A binder for the acyl carrier protein from Flavobacteriaceae faces a surface of mixed chemistry. Leucine and methionine side chains, which favor burial, lie close to acidic and polar groups that need new hydrogen-bond partners once water is displaced. The binder here is a nanobody (VHH). All structures and outcomes are computed, and none rests on a binding measurement.

Target sequence: MKDKIAQFIIEHLANETLATIDGNEDLLGNGIIDSLGMMQLINYIENEAGIQIPPQDMVLENFMTIENMMAYITSSKEHKTRPQ

Starting nanobody sequence: QVQLVESGGGLVRTGGSLRLSCAASGSTSDIGFTKWYRQAPGLQREWIATIYSKDRIKYASSVEGRFTGSRENEETVYLYLNNLEPEDTAVYYCEVIGRRLFGSYWGQGTQVTVSS

Folding the sequences together gives this model.
């Protein structure tokens, strides 16, 4: 999943040509993508991971970096499979 | 609904200094972080700094060591421009990225003119 997110950013969203993206790079703060690009990325993640991301979860803490996104996806899937 | 006003620009001689400010109003609890850009006549807008917090600031290499950002509080950030050169002449803009839904808010800009 992590590699798919990175590749989607490089191919479709990045404001410049990149070979790779560090999983801890700040995508919005470093100008890799803009706010529209972030919303497109969230839509991509929903489709690829088979999850729905509610607006209350669309916050910088969850989506600033690829590593943040991976943690969110994992947590979202755990709640589906383990009742609280 | 964040409104931004940049200020502190003006005319200064080579080697001079200025302090720019970016003042936010409206729903300021939504501010995630603030970015500074500049645009010289006929050029594309250039990123120059990102201010995440009082202690975490990132600079473009073109201005590192000469420009210093700071966050005064949730609503106000500064950009200190030192050792100014004519090529620093531009309109300086701040952008706020919202914490929720990643909103992008821009000010109208403040002119900095550096004379030789």
């Amino acid at each position: 999943m992590k590699d798919k997110i990175a590749q989607f950013i490089i191919e479709h969203l990045a404001n410049e040509t990149l070979a790779t993206i560090d999983g801890n790079e700040d995508l919005l703060g470093n100008g890799i993508i803009d706010s529209l690009g972030m919303m497109q990325l969230i839509n991509y993640i929903e489709n690829e991971a088979g999850i729905q991301i509610p607006p209350q979860d669309m916050v910088l803490e969850n989506f600033m970096t690829i590593e943040n996104m991976m943690a969110y996806i994992t947590s979202s899937k755990e709640h589906k499979t383990r009742p609280q | 609904q964040v409104q931004l006003v940049e200020s502190g620009g003006g005319l200064v001689r080579t080697g001079g200094s200025l302090r720019l400010s970016c003042a936010a109003s409206g729903s300021t609890s939504d501010i995630g972080f603030t970015k500074w850009y500049r645009q010289a006549p006929g050029l594309q807008r250039e990123w120059i700094a990102t201010i995440y917090s009082k202690d975490r600031i990132k600079y473009a290499s073109s201005v590192e060591g000469r420009f210093t950002g700071s966050r005064e509080n949730e609503e106000t950030v500064y950009l200190y421009l030192n050792n100014l050169e004519p090529e620093d002449t531009a309109v300086y803009y701040c952008e706020v990225i919202g914490r929720r839904l990643f909103g992008s808010y821009w000010g109208q800009g403040t002119q900095v003119t550096v004379s030789s």

Residues are numbered sequentially along each chain, without an antibody numbering scheme. Each design edits the parent sequence, meaning the best binder so far. The starting nanobody cannot be placed reliably on the target, so its contacts are unknown.

The p.Ser104His variant is predicted to bind the target worse than the parent sequence. A small hydroxyl side chain in CDR3 becomes a bulkier imidazole, but neither version has a dependable pose to explain the loss. The serine stays.

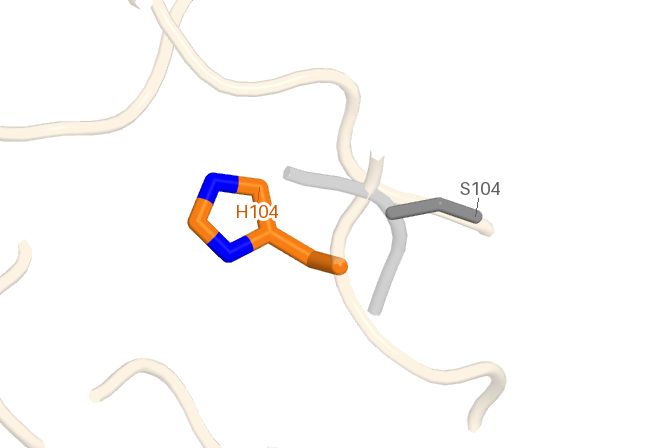
Close-up of p.Ser104His with the old binder laid onto the new pose, the old side chain gray and the new one orange; target residues, blue elsewhere, are too distant to be drawn. The close-ups each come from a single predicted structure, whose polar contacts are dashed; some don't hold up in repeat predictions, and the text doesn't count them.

Under p.Arg99Leu and p.Arg100Ile, the predicted affinity moves downward. Two positive charges in CDR3 give way to aliphatic groups. Reduced attraction to an acidic target is a possible cause, although the pose remains unresolved, and both arginines are kept.

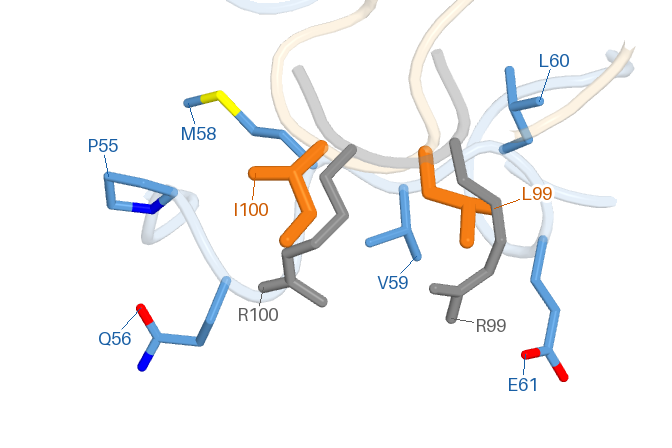
Edits p.Arg99Leu and p.Arg100Ile, with target residues including Gln56, Met58, Val59 and Leu60.

For the variant with p.Lys35Arg and p.Arg99Pro, modelled binding deteriorates. The CDR1 edit keeps its charge in a larger group, while proline removes a charge and a backbone hydrogen-bond donor from CDR3. Their effects cannot be separated, and neither is retained.

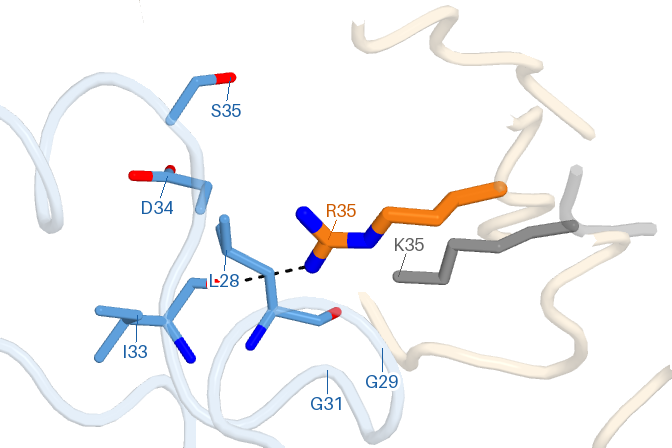
Edit p.Lys35Arg, with target residues including Leu28, Gly29, Ile33 and Asp34.

The design combining p.Thr50Gln and p.Phe102Met is expected to bind worse. It lengthens a polar side chain in CDR2 and trades a CDR3 ring for a flexible thioether. No trustworthy contacts account for the result, and the pair is dropped.

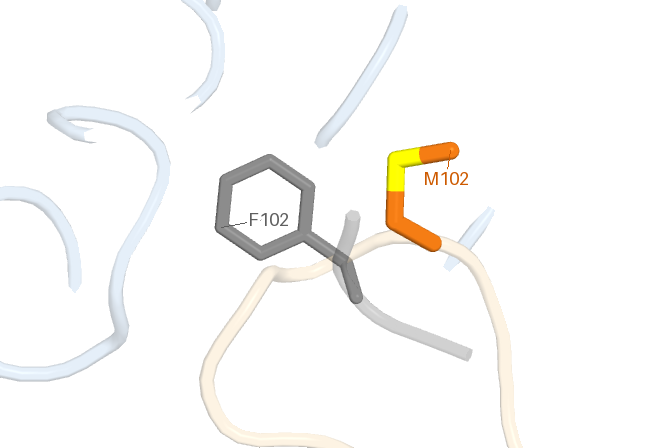
Edit p.Phe102Met, with the old binder laid onto the new pose and no target residue near enough to draw.

Under p.Phe102Val alone, the computed affinity falls. A small branched hydrophobe apparently cannot replace the ring in this background, though the uncertain placement leaves the reason open. The parent sequence stands.

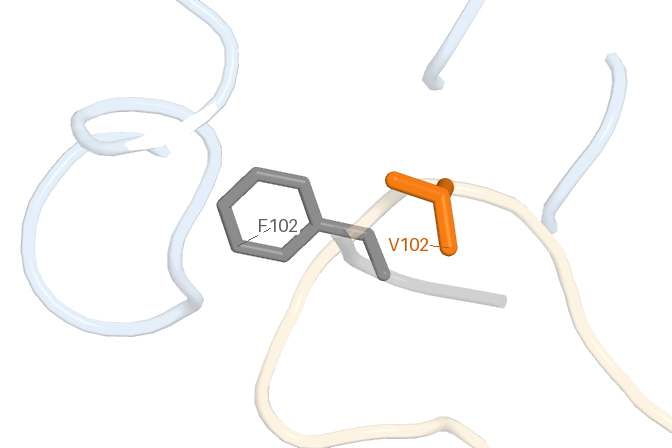
Edit p.Phe102Val, with the old binder overlaid on the new pose and no target residue within drawing range.

For the variant with p.Phe33Tyr and p.Arg100Lys, predicted binding persists roughly unchanged. Both edits are conservative, preserving a ring in CDR1 and a positive charge in CDR3, which may explain the tolerance. The pose is still unsettled, and neither is adopted.

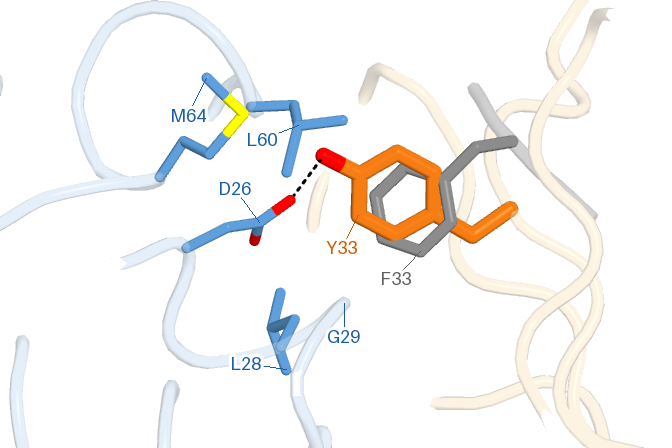
Edit p.Phe33Tyr, with target Asp26, Leu28, Gly29, Leu60 and Met64.

The design carrying p.Thr50Leu, p.Tyr52Thr, p.Ile97Phe and p.Arg99Tyr is predicted to bind worse. CDR2 loses a ring and gains a leucine, while CDR3 gains aromatic bulk and loses a charge. No single edit can be blamed, and all are discarded.

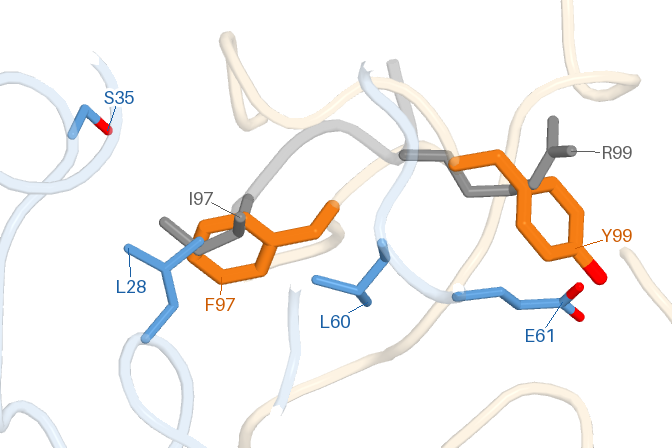
Edits p.Arg99Tyr and p.Ile97Phe, with target Leu28, Ser35, Leu60 and Glu61.

Under p.Phe33Val and p.Tyr52Met, the modelled affinity moves downward. CDR1 and CDR2 each lose an aromatic ring, and perhaps useful packing surface with it, but no reliable pose confirms this. Both rings remain in the parent sequence.

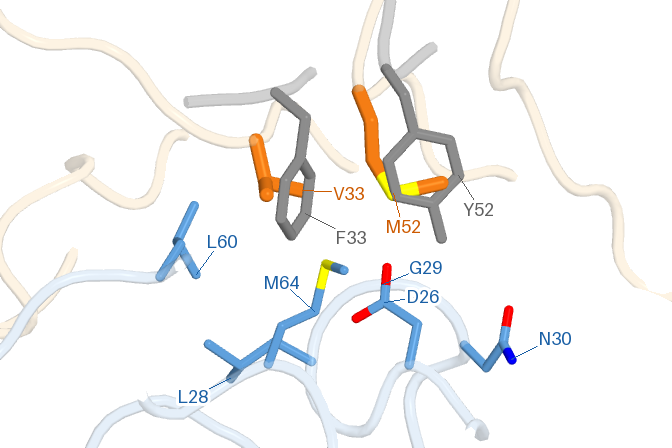
Edits p.Tyr52Met and p.Phe33Val, with target residues including Asp26, Leu28, Gly29 and Leu60.

For the p.Thr50Glu variant, binding is expected to deteriorate. A short neutral side chain in CDR2 becomes a longer carboxylate, which the acidic target may repel. Contacts cannot be assigned, and the threonine is kept.

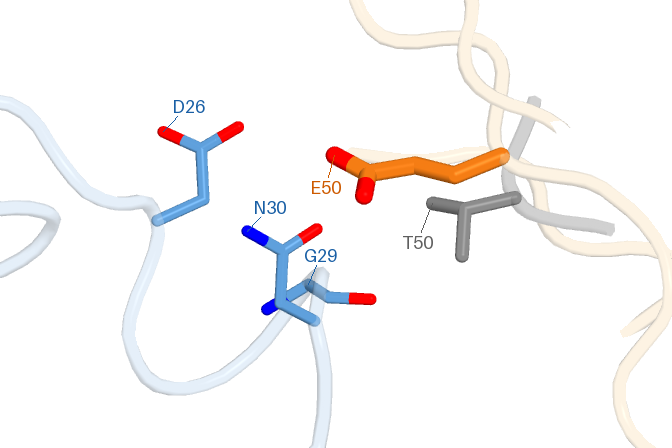
Edit p.Thr50Glu, with target Asp26, Gly29 and Asn30.

The design with p.Gly32Asn and p.Leu101Phe binds worse in the prediction. It replaces a flexible CDR1 glycine and enlarges a CDR3 hydrophobe. Either might hinder the fit, but the binding geometry is undetermined, and both are set aside.

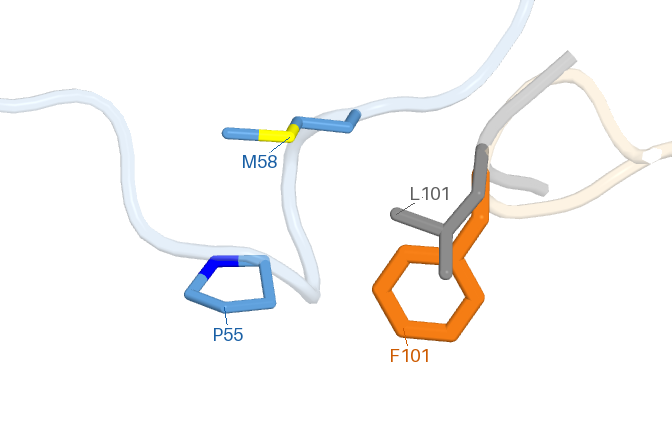
Edit p.Leu101Phe, with target Pro55 and Met58.

Under p.Ile97Leu and p.Ser104Arg, the predicted affinity declines. CDR3 receives a differently branched hydrophobe and another positive charge, without acquiring a dependable pose. Adding charge opposite to the target's is evidently not enough here, and the edits are dropped.

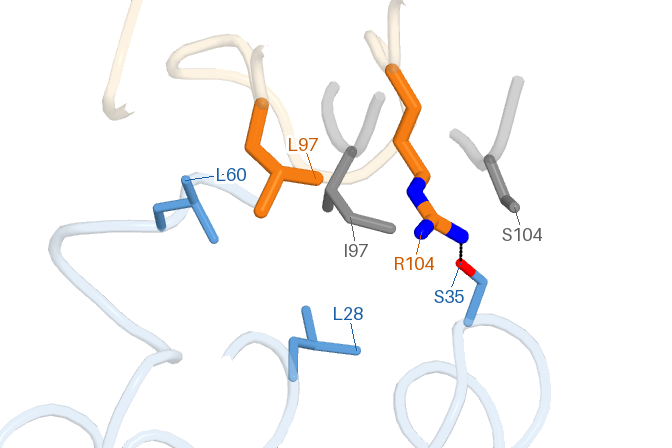
Edits p.Ile97Leu and p.Ser104Arg, with target Leu28, Ser35 and Leu60.

For the p.Phe33Leu variant, computed binding stays about the same. This design can be placed on the target, with binder Leu33 resting against target Leu60. The nonpolar pairing suggests that the position does not strictly need a ring, but it brings no clear gain, so the phenylalanine stays.

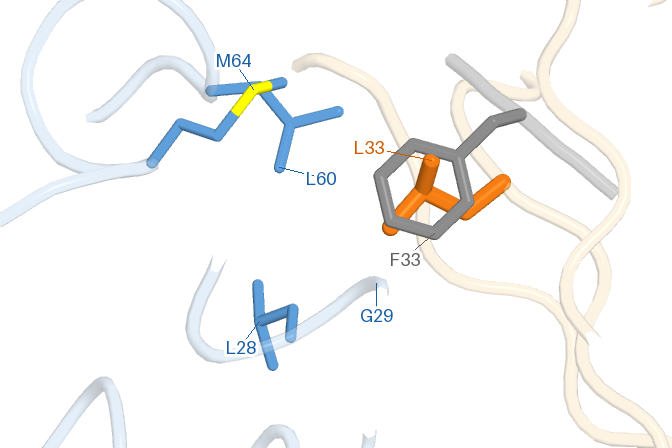
Edit p.Phe33Leu, with target Leu28, Gly29, Leu60 and Met64.

The p.Leu101Ile variant is predicted to bind the target worse. Size and hydrophobicity hardly change, while the branch point moves next to the backbone. This CDR3 position therefore seems sensitive to shape, although no secure contacts show why. Leucine is retained.

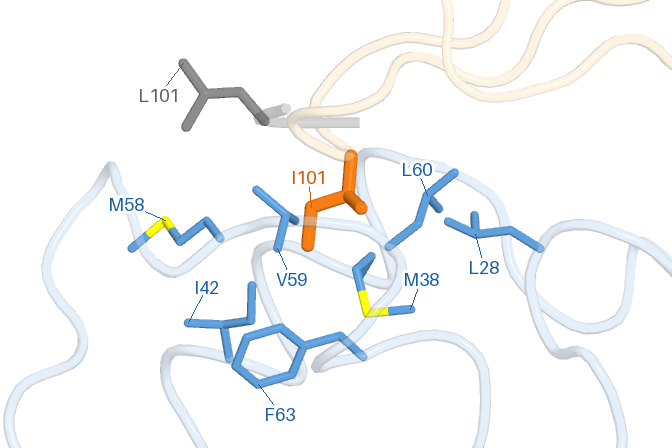
Edit p.Leu101Ile, with target residues including Met38, Met58, Val59, Leu60 and Phe63.

Under p.Tyr52Phe and p.Gly98Ile, the predicted affinity moves sharply upward. A defined pose appears where the parent sequence has none. Binder Phe52 in CDR2 lies against target Asp26 and Gly29, while binder Ile98 in CDR3 only grazes target Leu60. Replacing glycine restricts backbone freedom, so the isoleucine may help by organizing its loop, though this design does not isolate either edit. Both enter the parent sequence.

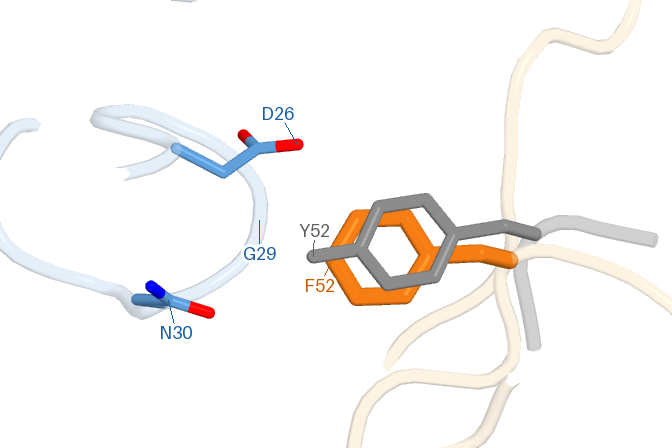
Edit p.Tyr52Phe, with target Asp26, Gly29 and Asn30.

For the p.Ile98Met variant, modelled binding improves. Methionine makes the same marginal contact with target Leu60 as isoleucine, so the contacts do not explain the gain. An unbranched side chain may be easier for CDR3 to accommodate. The edit is carried forward.

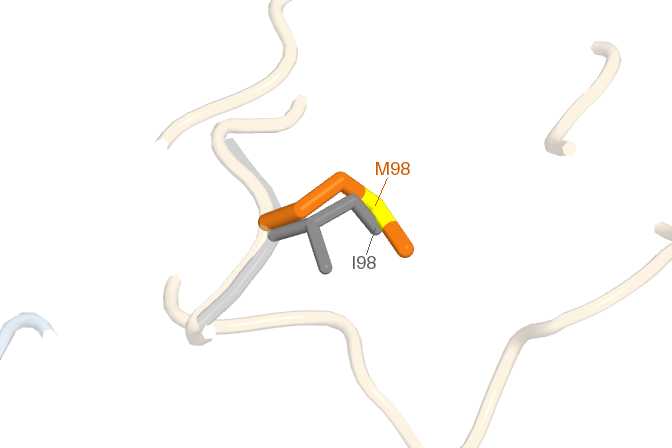
Edit p.Ile98Met, with no target residue close enough to be drawn.

The design with p.Thr34Phe and p.Phe52Tyr is predicted to bind better. The restored binder Tyr52 still lies against target Asp26 and now hydrogen-bonds to it, while the packing against target Gly29 lapses. A phenolic hydroxyl is a natural partner for an aspartate and plausibly contributes. Binder position 34 in CDR1 has no persistent target contact before or after, although an indirect effect cannot be excluded. Both edits join the parent sequence.

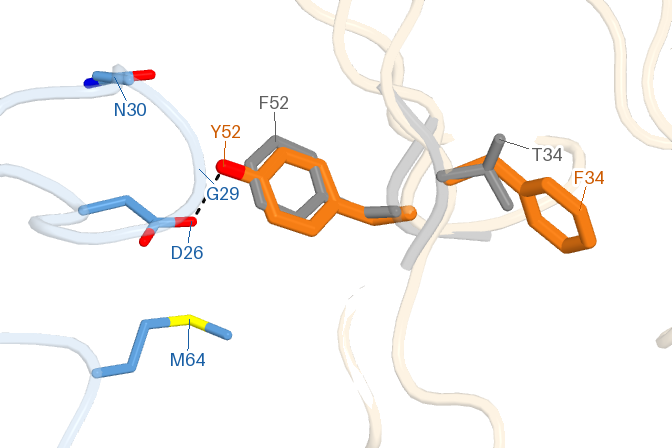
Edits p.Phe52Tyr and p.Thr34Phe, with target Asp26, Gly29, Asn30 and Met64.

Under p.Tyr52Phe and p.Arg100Asp, the computed affinity drops steeply. The binder can no longer be placed reliably. It loses the hydroxyl suited to target Asp26 and reverses the charge of its Arg100, which in the parent sequence brushes target Gln56, Met58 and Val59. Because Phe52 supports a defined pose in earlier designs, suspicion falls mainly on the new aspartate, which nearby target Asp57 and Glu61 could repel. That remains an inference, and neither edit is kept.

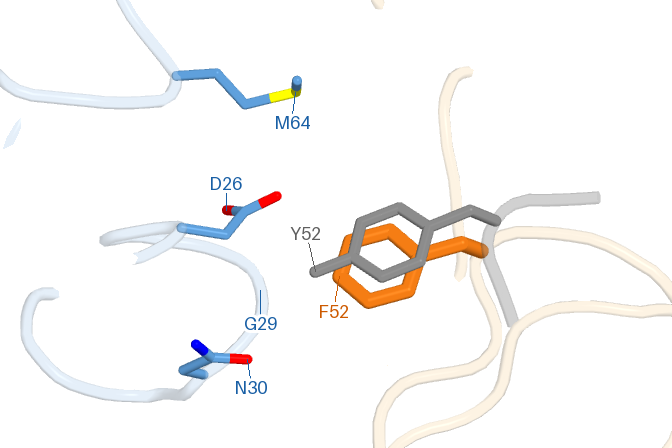
Edit p.Tyr52Phe, with target Asp26, Gly29, Asn30 and Met64.

For the variant with p.Ile97Val and p.Ser104Gly, predicted binding deteriorates. Binder Ile97 lightly touches target Leu28, Ser35 and Leu60, whereas the smaller valine settles against Leu60. Binder position 104 skims target Ser35 in both versions. The pose also shifts: binder Lys35 gains a hydrogen bond to the backbone of target Ile33, and binder Trp47 meets target Asn30 and Gly31. In exchange, binder Lys35, Tyr52 and Arg99 lose their packing against target Gly29, Asp26 and Val59, respectively. The losses may outweigh the gains, and the parent sequence is unchanged.

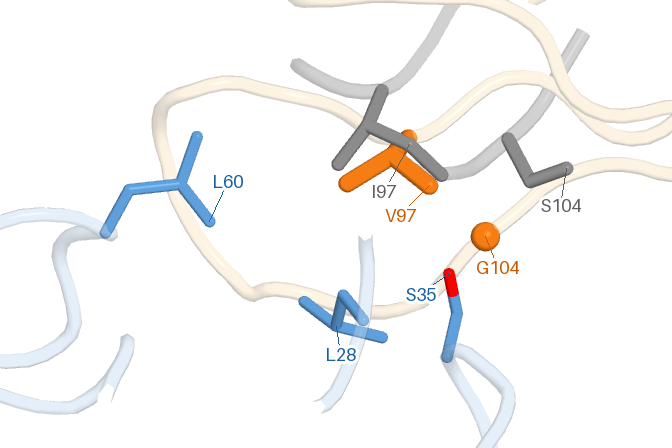
Edits p.Ile97Val and p.Ser104Gly, with target Leu28, Ser35 and Leu60.

The design combining p.Ile57Leu, p.Ile97Val, p.Phe102Asn and p.Ser104Gly is predicted to bind better. Binder position 57 in CDR2 makes no lasting target contact in either form, and positions 97 and 104 keep their glancing ones. The largest change is at binder Phe102, which nestles among target Leu28, Met38, Met39, Ile42, Met58, Val59, Leu60 and Phe63 and hydrogen-bonds through its backbone to target Ser35. The asparagine replacing it only just reaches target Met39.

As the pose shifts, binder Lys35 gains packing against target Leu28 and a hydrogen bond to the backbone of target Ile33, and binder Trp47 meets target Asn30. Binder Lys35, Tyr52 and Arg99 lose the same packing as in the preceding design. Comparison with that design points to p.Ile57Leu, p.Phe102Asn or both as the source of the gain in this background, yet the contacts do not readily explain how so much nonpolar packing can be spared. All four edits are kept.

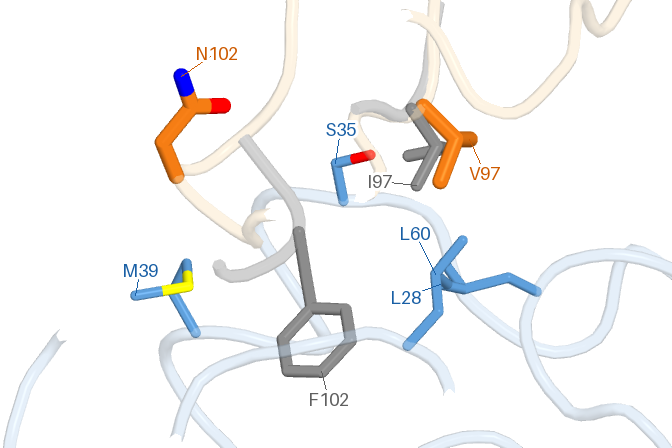
Edits p.Phe102Asn and p.Ile97Val, with the old binder laid onto the new pose, beside target Leu28, Ser35, Met39 and Leu60.

This design is the best overall, with a confidently modelled interface and far better predicted binding than the starting nanobody. Its net edits are p.Thr34Phe, p.Ile57Leu, p.Ile97Val, p.Gly98Met, p.Phe102Asn and p.Ser104Gly.

Final nanobody sequence: QVQLVESGGGLVRTGGSLRLSCAASGSTSDIGFFKWYRQAPGLQREWIATIYSKDRLKYASSVEGRFTGSRENEETVYLYLNNLEPEDTAVYYCEVVMRRLNGGYWGQGTQVTVSS

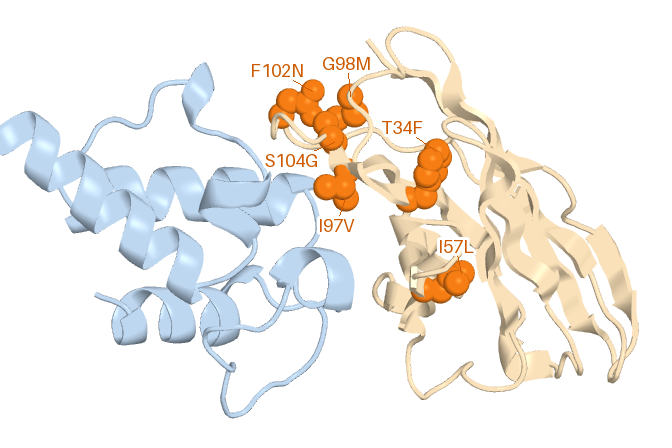
The whole final complex, with the target pale blue, the binder pale orange and the side chains that differ from the start as orange spheres.

The predictions favor a binder that meets the target's nonpolar residues with well-shaped hydrophobes. Binder Leu101 sits among target Met38, Met58, Val59, Leu60 and Phe63, and the backbones of binder Leu101 and Arg99 hydrogen-bond to those of target Met58 and Leu60, respectively. Binder Phe33 covers target Leu28, Gly29 and Leu60, at a position where leucine is also tolerated in the starting background. Methionine is preferred to isoleucine at binder position 98, despite little direct contact.

For the polar part of the site, the predictions favor side chains that supply hydrogen bonds. Binder Lys35 bonds to the backbone of target Leu28 and Ile33, binder Thr50 to the backbone of target Gly29, binder Tyr52 to target Asp26, binder Lys58 to target Asn30, and binder Glu95 to target Ser35. The nanobody framework adds aromatic cover, with Trp47 over target Asn30 and Gly31 and Trp106 against target Asp34.

The predictions disfavor glutamate at binder position 50, isoleucine at 101, valine at 102 and histidine at 104, each tested alone in the starting sequence. Less directly, they argue against removing the positive charges at binder positions 99 and 100, and especially against an acid at 100. Overall, they favor keeping Leu101, a hydrophobe at 33 and the binder's hydrogen-bonding residues, while judging edits around them in combination, since the smaller side chains at 97 and 104 fare well only alongside the changes at 57 and 102.